# Recognition of a DinB family protein by a minibinder

The starting design was a 94-residue minibinder set against a DinB family protein from Chloroflexota, which it met mainly through its first and fourth helices.

Target sequence: MTTQIQAPASDEYASFYSDYVQRAISRIDVIAALPLQIDEIISALGHLTDEQARFKFGPAEWSIKEVIGHLTDVERVFSYRLLRISRNDQIPLPGFEQDDYVREAGFDNSSLSDLINEFELLRRANILAIKNMSNESVSRLGTASGATVSARALIHMMVGHVEHHMACLHEKYLPNVKQF

Starting binder: RSERRRRRRAAFALLASLKYSKDKELRQKYLKKLREYLPDDDYDELFEVFDDDDESKNANERNDLLDRLYLKLRDDDDDDDSLLSRLLRRRRRQ

The two are predicted to dock like this:
């Protein structure tokens, strides 16, 4: 790991994303965190059965399968924004409705192994793309979901978003999945 | 080689569980188990950082230490466990 990415300034992302950015900053290195999170997901989820992975800690909450599927949805959306913005494309990029996406995706019908593997393949592609970015590219600003965002902020948000959901999985899902 | 990789994966899983668990009893259980998997110097550092009950004061130190240990475990892992190799092994078994 020879490339370092500076933390984004607070005006490089919407304040809504502050928690994700801070979670990423607290890791030793955002570039190193990217592959480590693959291992964290596999360690936490890889041994669960498909039935266990349909566990919900409440009737209005997502299942474990829906959480991992959502991680992949967001990885795609953030990496698409990263692509456009790092290429200095200034067209404003749309938001998306995550609850609608999870509802329409049918993640509970996918195998847990496929859901984990899809995230892993996508993250590894993104690791290569990020590894090869220039210092100029990582500093570029664009607009997504009506707010200014930098390429390096998106990289931090990719890490922080996964960190946020991993914390929730360990707090609310994994201790209770044995009773299911 | 296979035994060494299995032990590294077990250590990683325990470190990840320790990182994300808020239950003090579970954290102590993971910490105790990690003594079996880490070199003495690494375990002593981990114990010092996680023996304190004040998570807010130690949060950055804990995350930094865990990532350093994660990276040590990954650096000891050989290239034979590449993503492509795993995908090719799965196809052959189907």

All structures here were predicted, and every change in binding came from a computational assessment of those interfaces rather than from experiment.

The binder's first helix carried Phe12, Lys19 and Tyr20 toward a largely acidic surface around the target's Glu40 and Glu163, and Lys22, in the following loop, paired with target Glu171. The fourth helix lay along the target's loop at Arg27 and Ile28 and the helix bearing Leu36. The fifth reached toward target Leu121 and Arg124. Each round mutated the current lead, the best binder up to that point.

## 1. Leu87Phe

Leu87, in the binder's fifth helix, only grazed target Leu121. Replacing it with phenylalanine left predicted affinity essentially unchanged, and the starting design stayed in place. The ring found no lasting partner, suggesting that extra bulk had little to offer here.

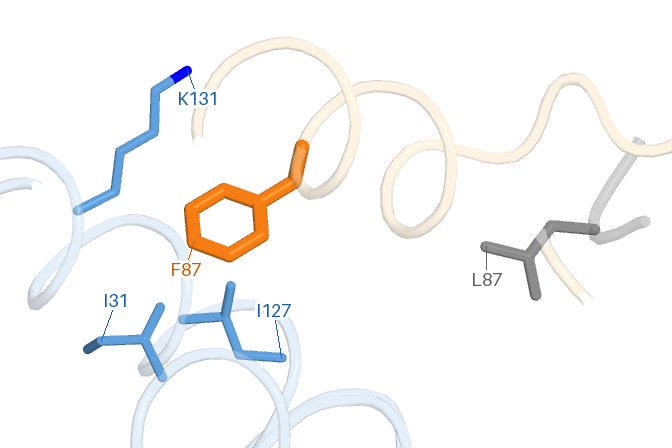
Leu87Phe near target Ile31, Ile127 and Lys131, with the old binder overlaid on the new pose, the old side chain gray, the new one orange and target residues blue. Here and below, any dashes link polar atoms that lie close in one sampled model; the discussion ignores those that don't recur across predictions.

## 2. Asp67Ser

In the fourth helix, Asp67 rested against target Arg27, Ile28 and Leu36, forming a salt bridge with Arg27 and a hydrogen bond to the Ile28 backbone. Serine made a poorer predicted binder and was dropped. It kept only a hydrogen bond, now to the Arg27 backbone. The pose shifted, and binder Asn63 and Arg68 lost their contacts with the target. A short, neutral side chain probably could not replace a carboxylate that engaged both charge and backbone.

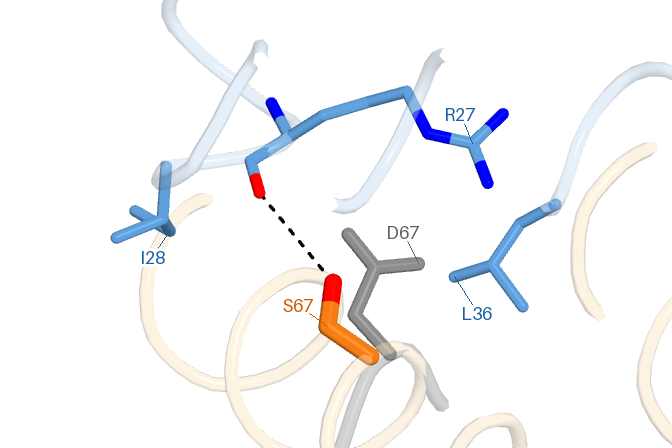
Asp67Ser with target Arg27, Ile28 and Leu36.

## 3. Leu83Val

The binder's Leu83, in the fifth helix, leaned on target Leu121 and Arg124. With valine there, the modelled interaction was about as strong, and the current lead stood. Valine touched target Asn117, Glu120 and Leu121, apparently exchanging one modest patch for another.

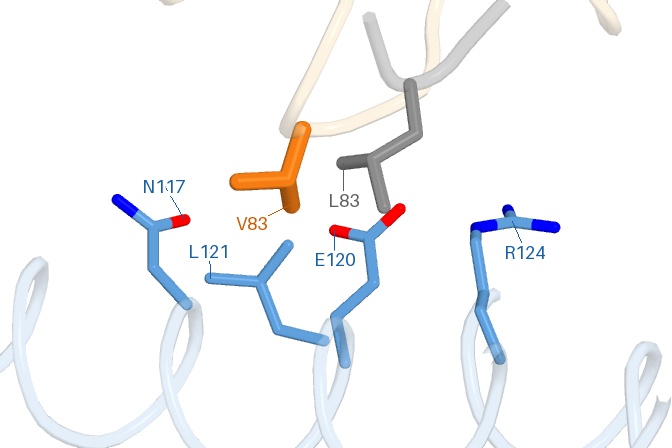
Leu83Val with target Asn117, Glu120, Leu121 and Arg124.

## 4. Asp67Val and Leu83Pro

These mutations replaced the aspartate holding the target's Arg27 loop and the leucine beside target Leu121 and Arg124. Predicted affinity fell sharply, and the pair was discarded. No reliable binding pose emerged. Valine cannot form a salt bridge and proline tends to disrupt helices, so either or both could have been responsible.

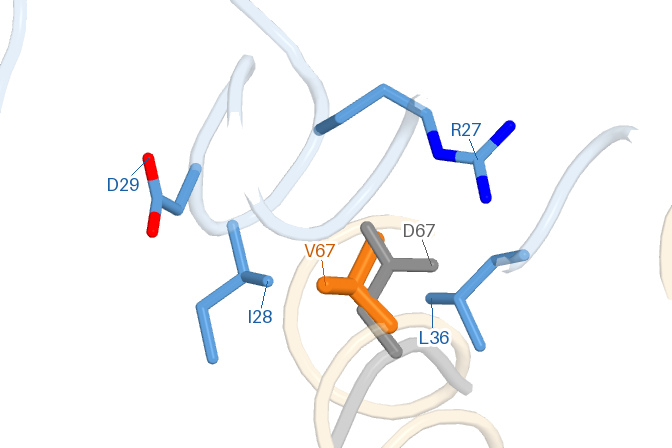
Asp67Val, overlaid on the earlier design's pose, with target Arg27, Ile28, Asp29 and Leu36.

## 5. Arg86Asp

Arg86, in the binder's fifth helix, paired with target Glu120 but also lay near the similarly charged Arg124. Reversing its charge was expected neither to help nor to hurt appreciably, and was not kept. Aspartate made no persistent contact, the pose moved, and binder Asn63 lost its hydrogen bond to target Ser26. Losing an attraction and a repulsion together may have evened out.

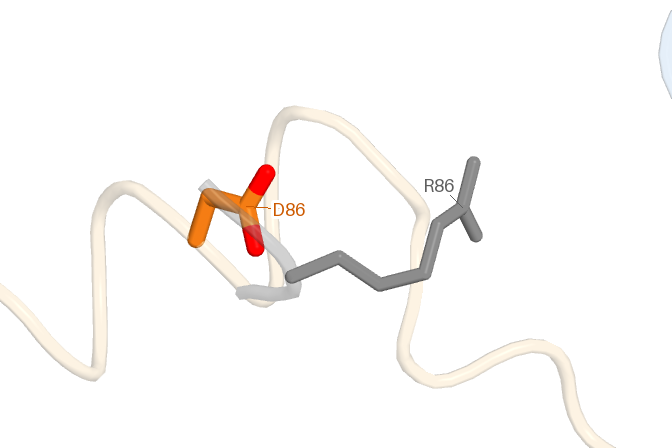
Arg86Asp, with the old binder overlaid on the new pose and no target residue close enough to draw.

## 6. Tyr20Leu

Tyr20, in the first helix, hydrogen-bonded to target Glu40 and packed against it and against Glu163, Met166, Ala167 and His170. Leucine gave a much poorer predicted binder, so tyrosine stayed. The variant could not be placed on the target with confidence. Plausibly, leucine was too small to cover the surface spanned by the ring.

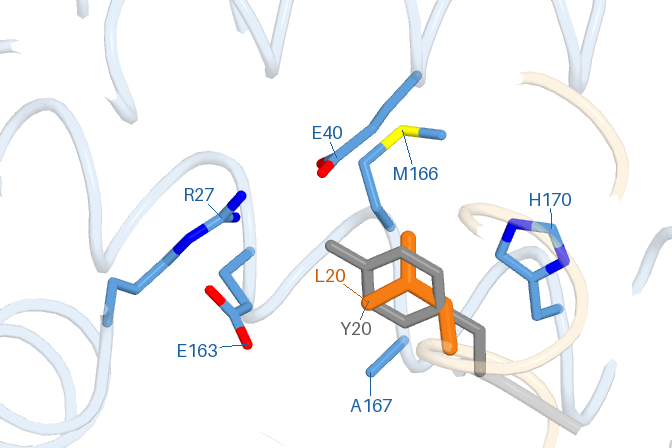
Tyr20Leu with target Arg27, Glu40, Glu163, Met166, Ala167 and His170.

## 7. Phe12Asn and Arg74Val

Binder Phe12 lay over target Asp39 and Glu40. Arg74, in the fourth helix, touched target Leu36 and formed a salt bridge with Asp39, close to the positive Arg124. Mutating both made the modelled interaction far weaker, and neither change was retained. The pose became uncertain. An aromatic surface and a charge pair had been removed from the same target helix, and their shares could not be separated.

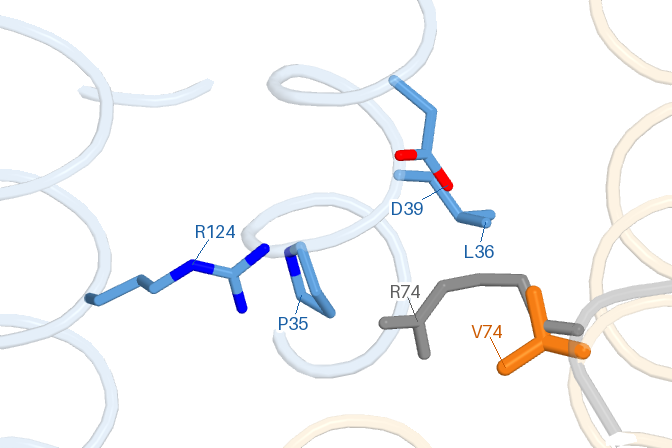
Arg74Val with target Pro35, Leu36, Asp39 and Arg124.

## 8. Lys19Arg

Lys19, in the first helix, formed a salt bridge with target Glu163 while sitting near the positive Arg27. With arginine, predicted affinity rose greatly, and this variant became the current lead. Arg19 paired with target Glu40 instead and packed against Arg27, despite their like charges. Its flat guanidinium group, able both to stack and to bind carboxylates, probably suited this mixed site better than lysine's amine.

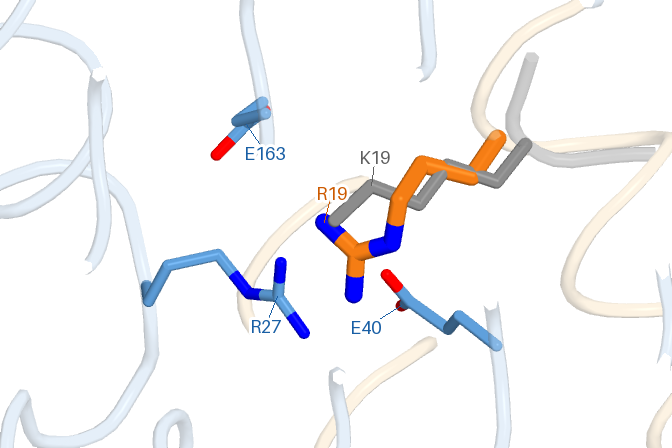
Lys19Arg with target Arg27, Glu40 and Glu163.

## 9. Leu83Arg

In the current lead, binder Leu83 contacted target Glu120, Leu121 and Arg124. Arginine made little difference to predicted binding and was not adopted. It had no stable contact, and the salt bridges of binder Lys22 and Arg86 also disappeared. Together with the valine result, this suggested that position 83 contributed little.

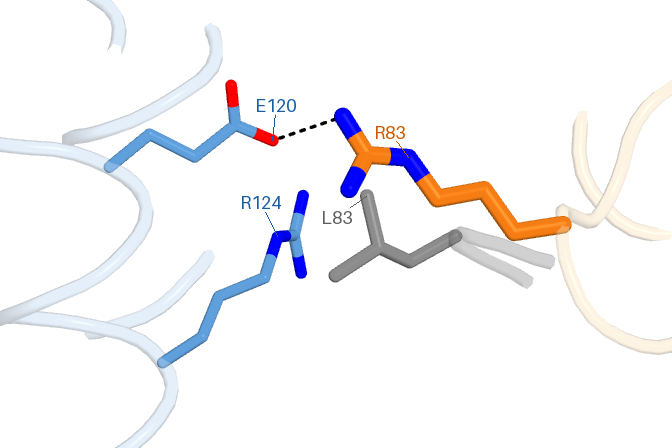
Leu83Arg near target Glu120 and Arg124, with the old binder overlaid on the new pose.

## 10. Asp64Arg

Asp64, in the binder's fourth helix, scarcely reached target Ser26 and Ile28. The modelled interaction grew stronger with arginine, which joined Arg19 in the current lead. Arg64 hydrogen-bonded to the backbone of target Ile25 and Arg27 and packed against Arg27 and Ile28, while binder Leu71 lost contact with Ile28. The likely advantage was reach, since a long hydrogen-bond donor could meet backbone carbonyls that aspartate could not serve.

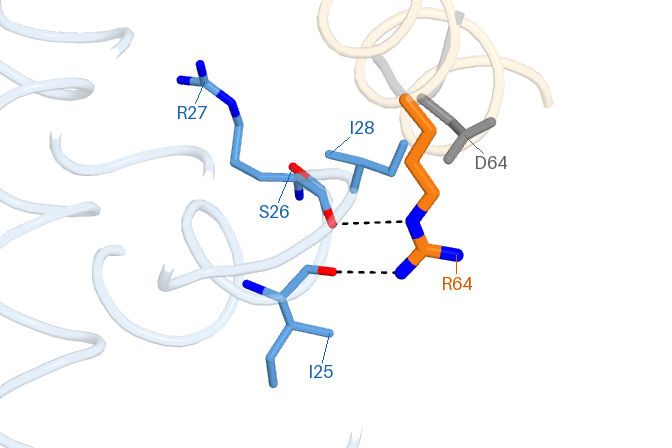
Asp64Arg with target Ile25, Ser26, Arg27 and Ile28.

## 11. Ala16Leu and Tyr70Met

Ala16, in the first helix, made only glancing contact with target Glu40 and His170. Tyr70, in the fourth, packed on target Leu36 and Glu40 and hydrogen-bonded to the latter. Together, leucine and methionine made a better predicted binder, and both were carried forward. Leu16 reached target Glu40, Ala44, Met166 and His170, while Met70 preserved the packing without the hydrogen bond. Binder Phe12 gained contact with Leu36, although Tyr20 let go of Glu40 and Arg19 no longer packed on Arg27. Better filling of the interface may have outweighed these losses, but neither mutation was tested alone.

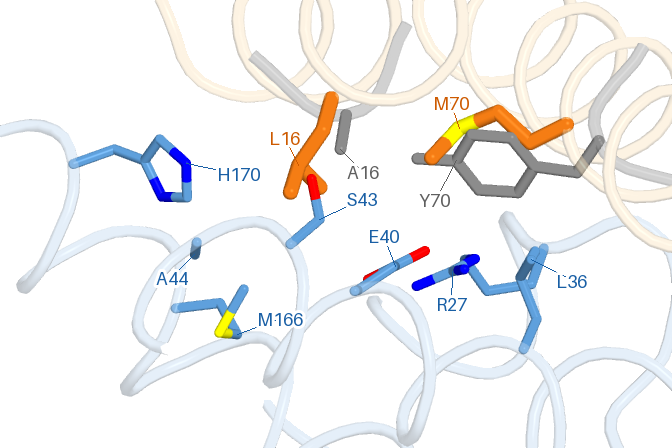
Ala16Leu and Tyr70Met with target Leu36, Glu40, Ala44, Met166 and His170.

## 12. Leu16Ile and Tyr20Phe

Binder Leu16 now spanned target Glu40, Ala44, Met166 and His170, and Tyr20 covered Glu163, Met166, Ala167 and His170. This conservative pair was expected to hurt binding and was set aside. Phe20 kept tyrosine's packing partners, whereas Ile16 retained only Glu40. That pointed toward isoleucine's different branching, although a cost from the missing hydroxyl could not be excluded.

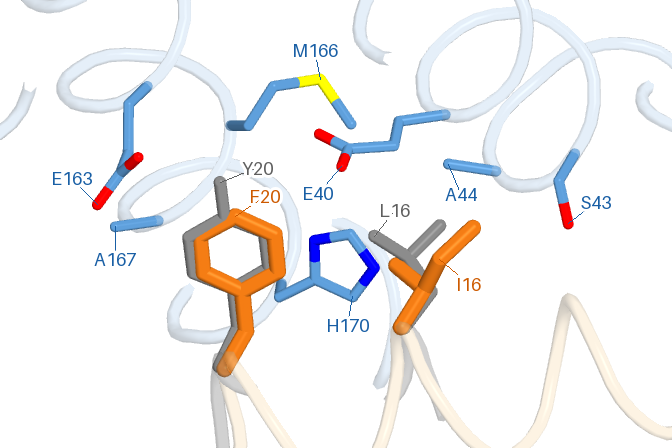
Leu16Ile and Tyr20Phe with target Glu40, Ala44, Glu163, Met166, Ala167 and His170.

## 13. Tyr20Leu and Leu66Phe

Leucine was tried again in place of the tyrosine lying on target Glu163, Met166, Ala167 and His170, now alongside a mutation of binder Leu66, a fourth-helix residue with no regular target contact. Predicted affinity fell, leaving the current lead unchanged. Leu20 missed Glu163, neighboring Leu16 lost Ala44 and Met166, and Phe66 found no partner. This agreed with the preference for tyrosine in round 6, though Phe66 may also have mattered.

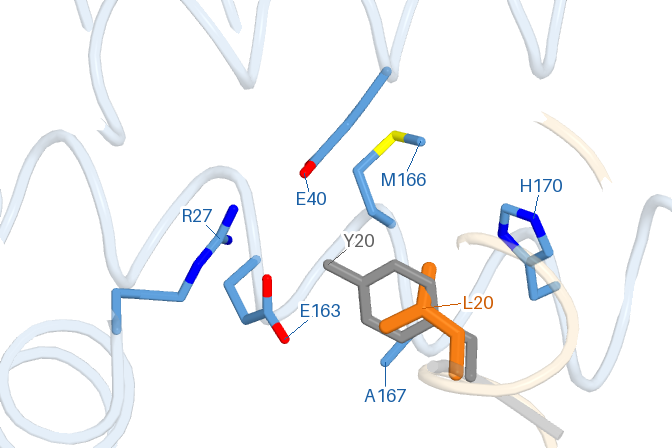
Tyr20Leu with target Arg27, Glu40, Glu163, Met166, Ala167 and His170.

## 14. Phe12Leu

The binder's Phe12 by now stretched across target Leu36, Asp39, Glu40 and Ser43. Leucine weakened the modelled interaction and was not taken up. It reached only Asp39 and Ser43, suggesting that hydrophobicity alone could not substitute for the ring's breadth.

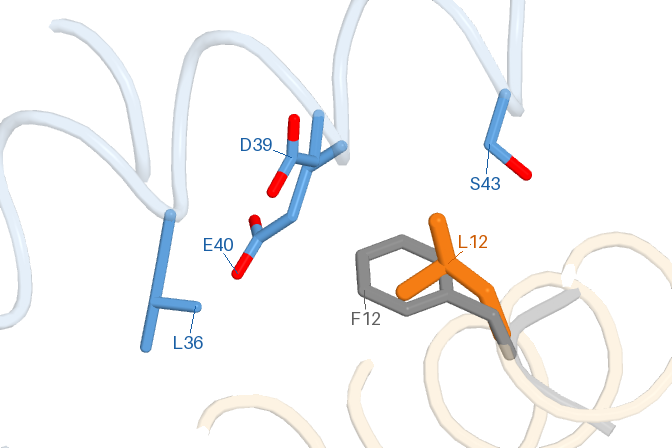
Phe12Leu with target Leu36, Asp39, Glu40 and Ser43.

## 15. Phe12Asn and Lys22Ile

Here Phe12, lying along the target helix from Leu36 to Ser43, was mutated together with Lys22, the loop residue paired with target Glu171. The result was a far poorer predicted binder, and it was rejected. Asn12 merely brushed Ser43, Ile22 hardly met Glu171, and binder Met70 lost its packing on Leu36 and Glu40. Lost ring contact and the broken salt bridge could each have contributed.

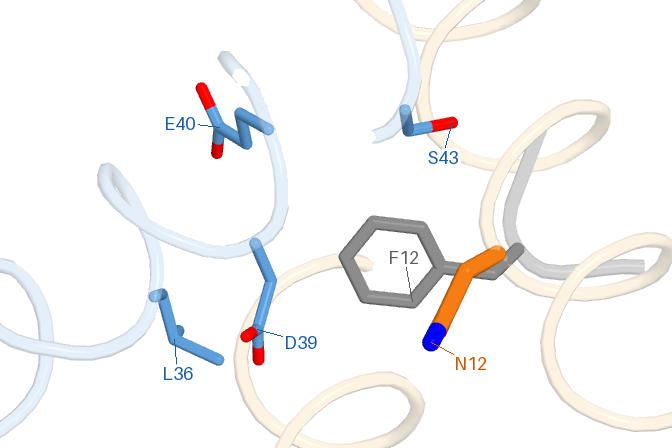
Phe12Asn with target Leu36, Asp39, Glu40 and Ser43.

## The resulting design

The best design was the one from round 11, carrying Ala16Leu, Lys19Arg, Asp64Arg and Tyr70Met. It was a far better predicted binder than the start, with a confidently modelled interface.

Final binder: RSERRRRRRAAFALLLSLRYSKDKELRQKYLKKLREYLPDDDYDELFEVFDDDDESKNANERNRLLDRLMLKLRDDDDDDDSLLSRLLRRRRRQ

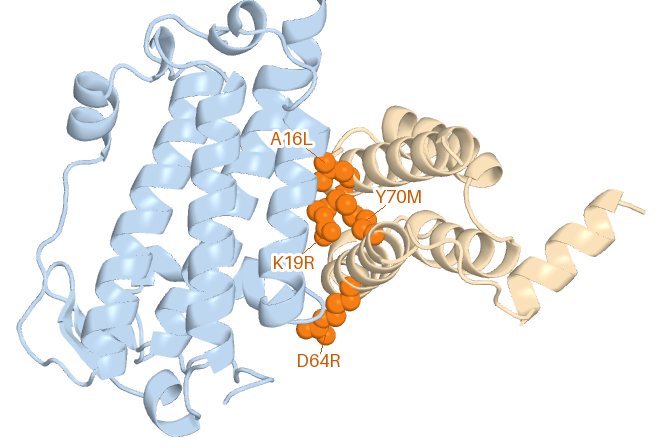
The final complex, with the target pale blue, the binder pale orange and the side chains that differ from the start as orange spheres.

## What the target wanted

The predictions favored an interface carried by the binder's first and fourth helices. In the first, they favored broad aromatic side chains, Phe12 across target Leu36 to Ser43 and Tyr20 against Met166 and His170, with Arg19 pairing with target Glu40. In the fourth, they favored Arg64 and Asp67, offering backbone hydrogen bonds and a complementary charge to the target's Arg27 loop. Nonpolar Leu16 and Met70 were favored as a pair.

The salt bridges from binder Lys22 to target Glu171 and from Arg74 to Asp39 seemed worth preserving, although those positions were mutated only alongside others. Single changes at binder positions 83, 86 and 87 offered no predicted gain. The models argued chiefly against shrinking the aromatic residues at 12 and 20 or removing the carboxylate at 67 and, less certainly, against isoleucine at 16 or proline in the fifth helix.